# Side-chain changes in a minibinder against a polyketide cyclase

The target was a polyketide cyclase from Mycobacteriaceae.

Target sequence: MATATEEVVINVPVDRVYAQVADVTQMGRWSPENTGATIRDGGIVGVGTVFDGRNLRGRLRWTTRCEVIAADVNECFAFKVRAIGWDRPFLRFPIATWTYRFRPIDEATTAVSETWAVGPWPRPVVDAVNHWSANGLTGAEIQSRNLAITLRNLKQRLEADD

Starting binder sequence: SEIDDLIARLEALQEELKDNENPDLILAKELVDDLYDSAKELKEMKEEAGEGEQEEFKKDEKGLISFMKVVVSALEKQVKEANQ

Predicted complex (target, then binder):
């Protein structure tokens, strides 16, 4: 199953790092592909919150519908992409899961990891999709690069504001 | 049409899985139901599209149909092997 993980050390206290990551409407400030996100029902972000993302890679534009599956303050924030489309996220398929984990190194410094994983899918589906997609390994390499960029941007923005 | 063929294959899978007690097929059943809903929605979107929108749908439809065919074939294989 395809997955990628990147890590960064951010010289900002964990509660501030977590709060920024958990505010999904700010995702476009650090993600290389997301251009904005909208919480469908409004309110405070928690487990079960559904939000729609708008995304761009070159000329390719797409939308996602995501559900928050973990919101463990200062420890873990995760969401699952449950649908994808171009103008609206109509194709319901468990696309991928994004997981952020936070570890305070000290009172002023946080280690942050970001993990992307496809699915989950039954093994025969994983094998078939990897075979069909000429860029199965390239997809994970693209995501690894995007994760590194996201974490670098997050670090730069938060440290500049501190 | 290819969308109609996919819908029929997904309906057959839904029938095979309607009383499923095999825990290894729980995820497969969820995917079949999701793909069925998506295929039905894609068909409705295509029927509602205007003339210019139908050319755009042809390009996007081809990729989506190809993807769904790959997944449906894998699910059919999994269900067949589980029923042996």
């Amino acid at each position: 199953m395809a997955t990628a993980t990147e890590e960064v050390v951010i010289n900002v206290p964990v509660d501030r790092v977590y709060a920024q990551v958990a505010d999904v409407t700010q995702m476009g400030r650090w993600s290389p592909e997301n251009t904005g996100a909208t919480i469908r029902d409004g309110g405070i972000v928690g487990v079960g919150t559904v939000f729609d993302g708008r995304n761009l890679r070159g000329r390719l534009r797409w939308t996602t519908r995501c559900e928050v599956i973990a919101a463990d303050v200062n420890e873990c924030f995760a969401f699952k992409v449950r649908a994808i489309g171009w103008d609206r996220p109509f194709l319901r398929f468990p696309i991928a899961t994004w997981t952020y984990r936070f570890r305070p190194i000290d009172e002023a410094t946080t280690a942050v990891s970001e993990t992307w994983a496809v699915g989950p899918w039954p093994r025969p589906v994983v094998d078939a999709v990897n075979h069909w997609s000429a860029n199965g390994l390239t997809g994970a390499e693209i995501q690894s690069r995007n994760l590194a960029i996201t974490l670098r941007n997050l670090k730069q923005r938060l440290e500049a504001d501190d | 049409s290819e969308i109609d063929d996919l819908i029929a294959r997904l309906e057959a899978l839904q029938e095979e899985l309607k009383d499923n007690e095999n825990p290894d097929l729980i995820l497969a059943k969820e995917l079949v139901d999701d793909l069925y809903d998506s295929a039905k929605e894609l068909k409705e979107m295509k029927e509602e599209a205007g003339e210019g929108e139908q050319e755009e749908f042809k390009k996007d439809e081809k990729g989506l149909i190809s993807f769904m065919k790959v997944v449906v074939s894998a699910l059919e294989k999994q269900v067949k092997e589980a029923n042996q």

Every structure and binding outcome here was a computed prediction, untested by experiment.

## L75G

We began with L75G, which gave a large predicted loss in binding against the starting design, our initial parent sequence. Leu75, on the binder's third helix, had rested against the target's Val125. Glycine kept no lasting contact, and the binder's Leu31 also lost the target's Pro94. Glycine removes a hydrophobic side chain and tends to loosen helices, so either effect could have contributed.

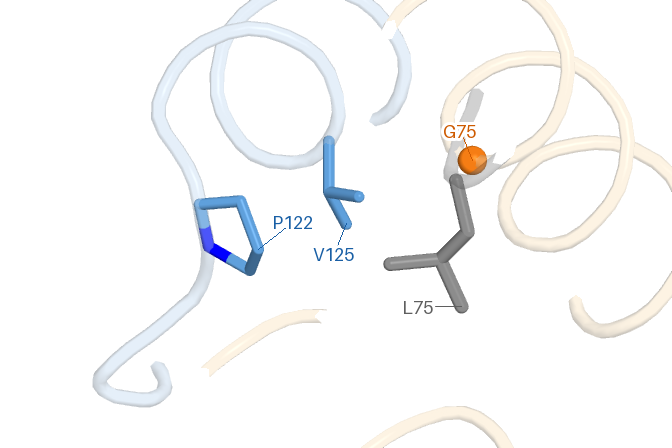
L75G beside target Pro122 and Val125, with the old side chain gray, the new residue orange and the target's residues blue. Here and below, any dashes link polar atoms that lie close in one sampled model; the text goes by what most predictions agree on, which may be fewer bonds.

## A28Q + F67Y

This candidate, A28Q + F67Y, was predicted to bind far more weakly than the parent sequence. Ala28, on helix 2, had only grazed target Pro122, while Phe67, on helix 3, had nestled among target Phe93, Val129 and Trp132. The mutant could not be placed reliably on the target. A tyrosine hydroxyl may have suited that hydrophobic patch poorly, although we could not separate the two mutations.

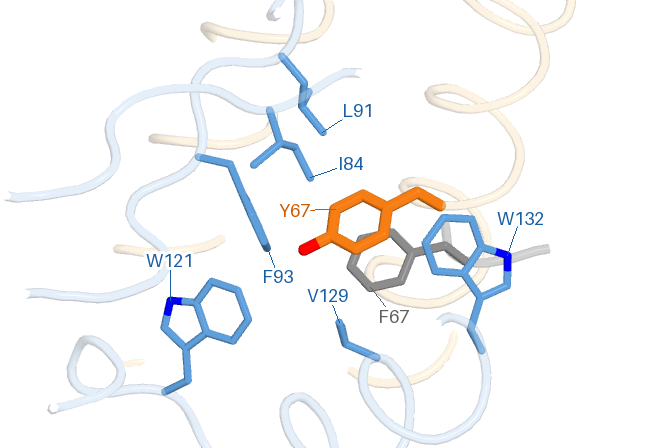
F67Y with target residues including Phe93, Val129 and Trp132.

## L31K + L42V

L31K + L42V was expected to reduce affinity sharply. Both leucines sat on helix 2, with Leu31 against target Phe93, Pro94 and Pro122, and Leu42 against target Phe90. No dependable bound structure emerged afterward. Burying a lysine's charge among nonpolar rings was a plausible cost, but valine's shorter reach may also have mattered.

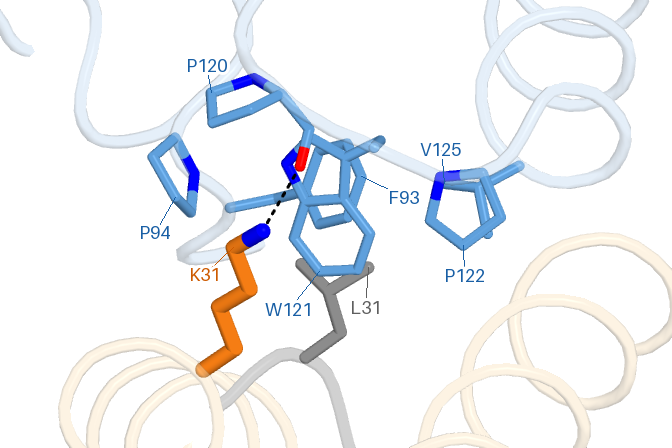
L31K with target residues including Phe93, Pro94 and Pro122.

## D37L + D60K

With D37L + D60K we saw a predicted gain, and this candidate became the parent sequence. On helix 2, Asp37's salt bridge to target Arg92 gave way to leucine packing against the same arginine. On helix 3, Lys60 lay against target Trp86, as the aspartate had. The binder's Met45 also reached Trp86, while its Leu35 slipped from target Phe93. Lysine's long, positively charged side chain may have suited the tryptophan ring better, though neither mutation was tested alone.

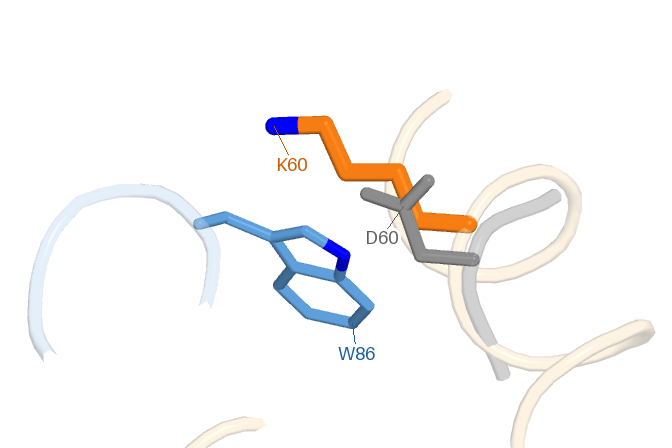
D60K next to target Trp86.

## L35V

L35V left predicted binding about the same, so the parent sequence stayed. Leu35, on helix 2, had only brushed target Leu91, Arg92 and Phe93. Valine settled against Phe93, but the binder's Leu64 lost target Leu91. Perhaps one change offset the other.

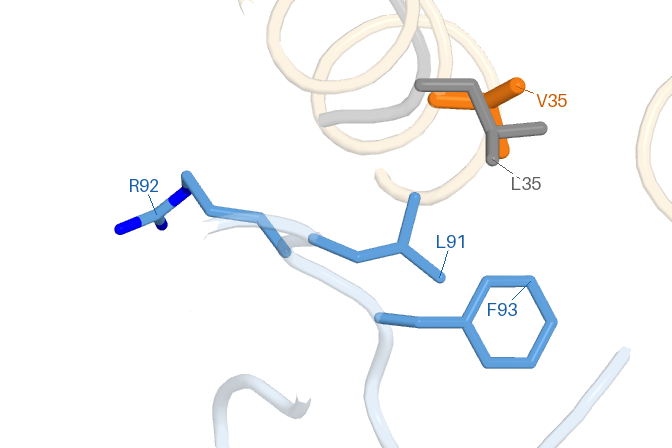
L35V alongside target Leu91, Arg92 and Phe93.

## K60E + L75A

A large predicted loss followed K60E + L75A. Glu60 still met target Trp86, but Ala75 scarcely reached target Val125. The binder's Leu35 regained target Phe93, while its Leu31 and Leu64 lost target Pro94 and Leu91, respectively. The resemblance to L75G suggested that position 75 needed bulk, although reversing the charge at position 60 could have added to the loss.

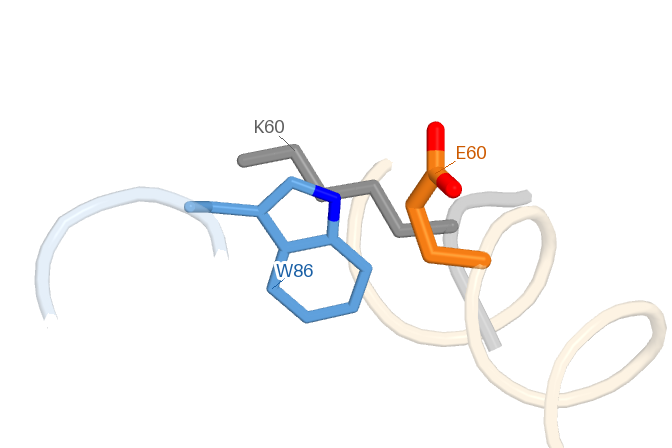
K60E beside target Trp86.

## L31D + L37Y

L31D + L37Y was predicted to weaken binding greatly. In the parent sequence, Leu31 touched target Phe93, Pro94, Pro122 and Val125, whereas aspartate merely skimmed Pro94. Tyr37 likewise kept little of leucine's contact with target Arg92. Candidates with either charge at position 31 had now fared badly, pointing to a nonpolar preference, though each carried a second mutation.

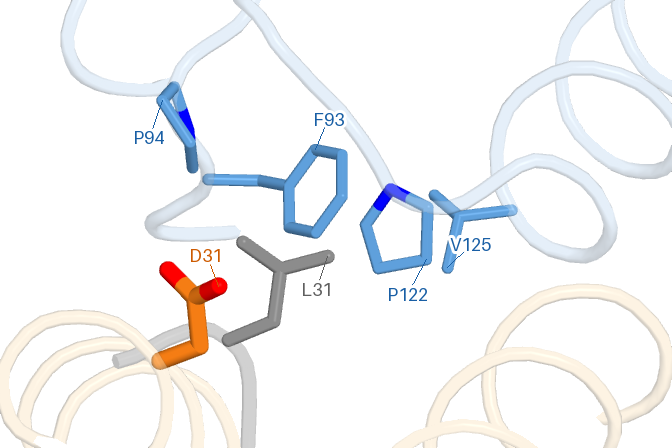
L31D with target Phe93, Pro94, Pro122 and Val125.

## L31I

Expected affinity hardly moved with L31I, and the mutation was not kept. Isoleucine held on to target Phe93, Pro94 and Pro122, giving up only Val125. This patch apparently tolerated a different branching pattern in a hydrophobic side chain of the same size.

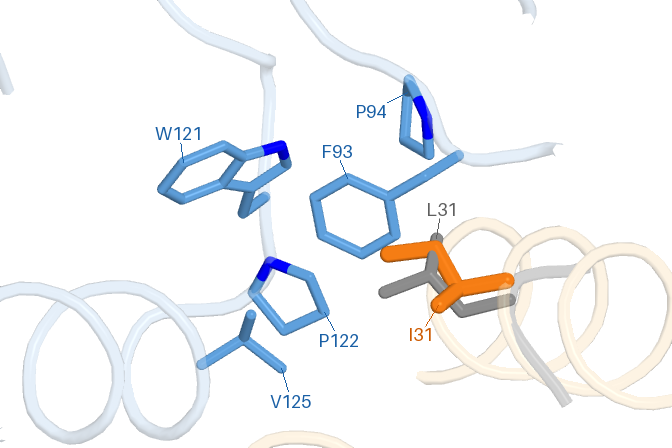
L31I with target Phe93, Pro94, Trp121, Pro122 and Val125.

## D33E + F57L

D33E + F57L was predicted to bind about as tightly as the parent sequence, which remained in place. Neither acid at position 33, on helix 2, made a persistent contact with the target. On helix 3, Leu57 took over phenylalanine's packing against target Trp86, suggesting that an aromatic ring was not essential there.

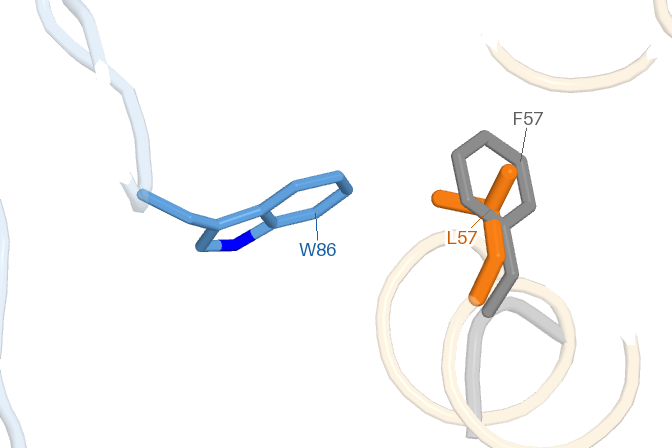
F57L next to target Trp86.

## E61A

E61A was expected to enhance affinity, and it was carried forward. Glu61, on helix 3, had made only glancing contact with target Trp86, while the smaller alanine sat against it. The binder's Met68 picked up target Leu91, and its Leu31 let go of target Val125. A small, helix-favoring, uncharged residue may have let the helix fit more comfortably against this target loop.

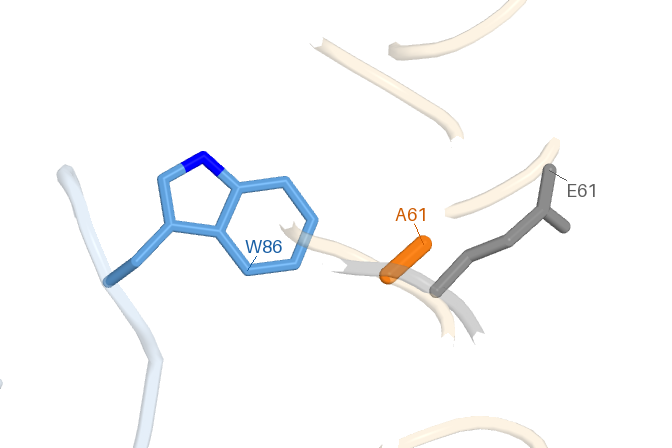
E61A beside target Trp86.

## A28V + L64S

A28V + L64S was predicted to strengthen binding and became the new parent sequence. Val28 pressed against target Pro122, which alanine had hardly reached. On helix 3, Leu64 had touched target Trp86, Phe90 and Leu91, but serine kept only Phe90. Meanwhile, the binder's Leu42 gained Trp86 and its Gln78 lost Pro122. Valine may have filled a gap, or serine may have eased crowding; the contacts did not tell us which.

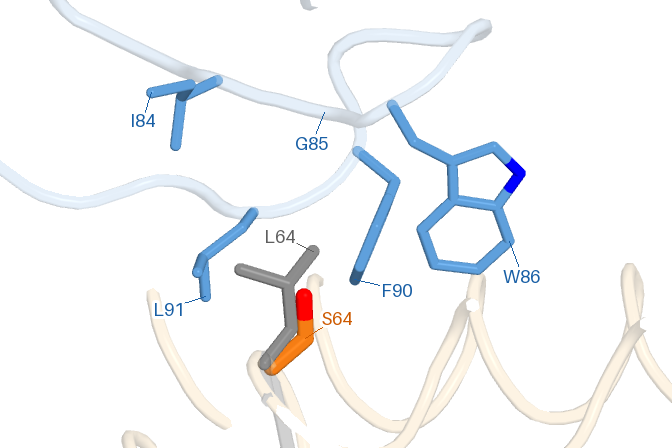
L64S with target residues including Trp86, Phe90 and Leu91.

## S38R + E41S

For S38R + E41S, the predicted loss was large. On helix 2, Ser38 had hydrogen-bonded to the backbone of target Phe90 and Arg92 and touched Leu91. The binder's Glu41 had formed a salt bridge with target Arg88 and leaned on Phe90. The mutant's placement was too uncertain to assign contacts. Arginine may have been too bulky so near the target backbone, and a serine at position 41 could not supply the salt bridge.

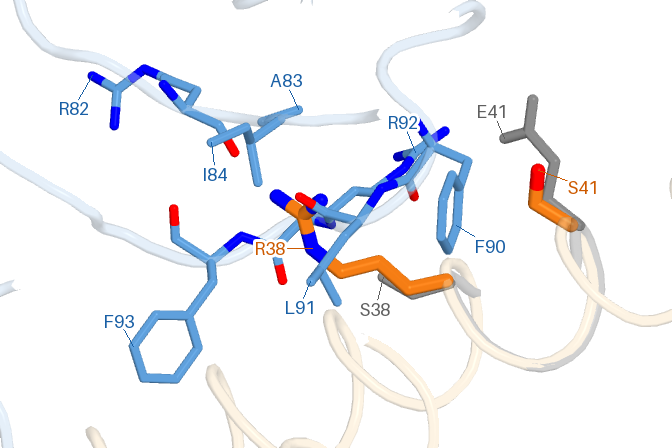
S38R + E41S overlaid on the parent sequence's pose, with target residues including Phe90, Leu91 and Arg92.

## V71L + Q78E

The V71L + Q78E candidate was predicted to bind more weakly. On helix 3, Val71 had spanned target Phe93 and Val125, but leucine retained only Phe93, and the binder's Ala74 lost Val125 too. Glu78 touched target Pro124, as glutamine had. The longer leucine may have nudged the binder away from the target's helix, though the new charge could also have contributed.

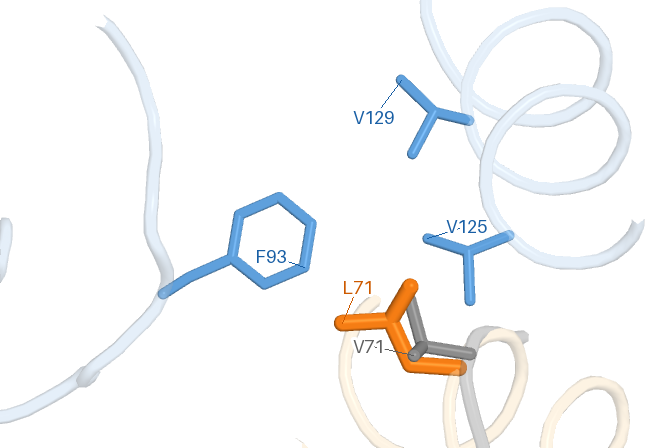
V71L with target Phe93, Val125 and Val129.

## L27Q + V70I

L27Q + V70I made no appreciable difference to predicted binding and was not adopted. Leu27, on helix 2, had lain against target Trp121 and Pro122. Glutamine kept Pro122 and hydrogen-bonded to the backbone of target Pro120, while the binder's Val28 lost Pro122. On helix 3, Ile70 preserved valine's contacts with target Ala128 and Trp132. The hydrogen bond may have compensated for the lost packing.

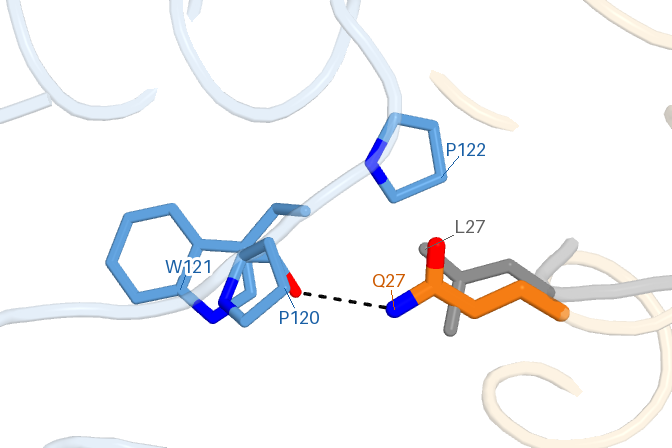
L27Q alongside target Pro120, Trp121 and Pro122.

## E41F + K60I

Expected affinity fell steeply with E41F + K60I. Phe41 touched target Arg88 and Phe90 but could not form glutamate's salt bridge, while Ile60 stayed against target Trp86. The binder's Ser38 lost its hydrogen bond to the Phe90 backbone, and its Leu42 and Met45 both left Trp86. Together, the hydrophobic replacements seemed to disturb the fit along this loop.

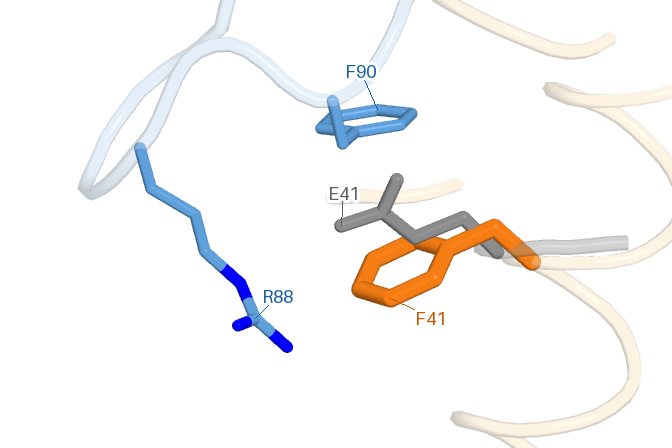
E41F beside target Arg88 and Phe90.

## D37L + D60K + E61A + A28V + L64S

The best design overall carried these five mutations and was predicted to bind far more tightly than the starting design.

Final binder sequence: SEIDDLIARLEALQEELKDNENPDLILVKELVDDLYLSAKELKEMKEEAGEGEQEEFKKKAKGSISFMKVVVSALEKQVKEANQ

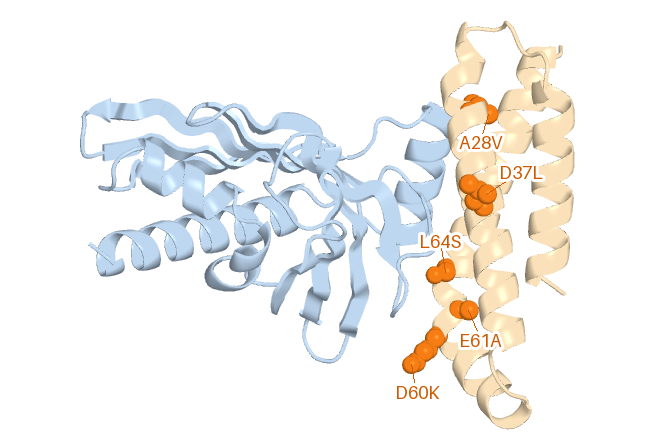
The whole final complex, with the target pale blue, the binder pale orange and side chains that differ from the start as orange spheres.

So what did this target want? The predictions favored a largely hydrophobic face on binder helices 2 and 3. That meant leucine or isoleucine at position 31 against target Phe93, Pro94 and Pro122, and leucine at 75 against target Val125. With less certainty, because the mutations came in pairs, they favored phenylalanine at 67, valine at 28 and 71, leucine at 37 and serine at 64.

Around target Trp86, the preferred binder had alanine at 61 and lysine at 60, with either phenylalanine or leucine serving at 57. It also kept polar anchors: a small hydrogen-bonding serine at 38 for the target's loop backbone, and glutamate at 41 for target Arg88.

The predictions argued against shrinking binder position 75. The paired mutations also cautioned against a charge at 31, tyrosine at 67, leucine at 71, a bulky residue at 38, and giving up the salt bridge at 41.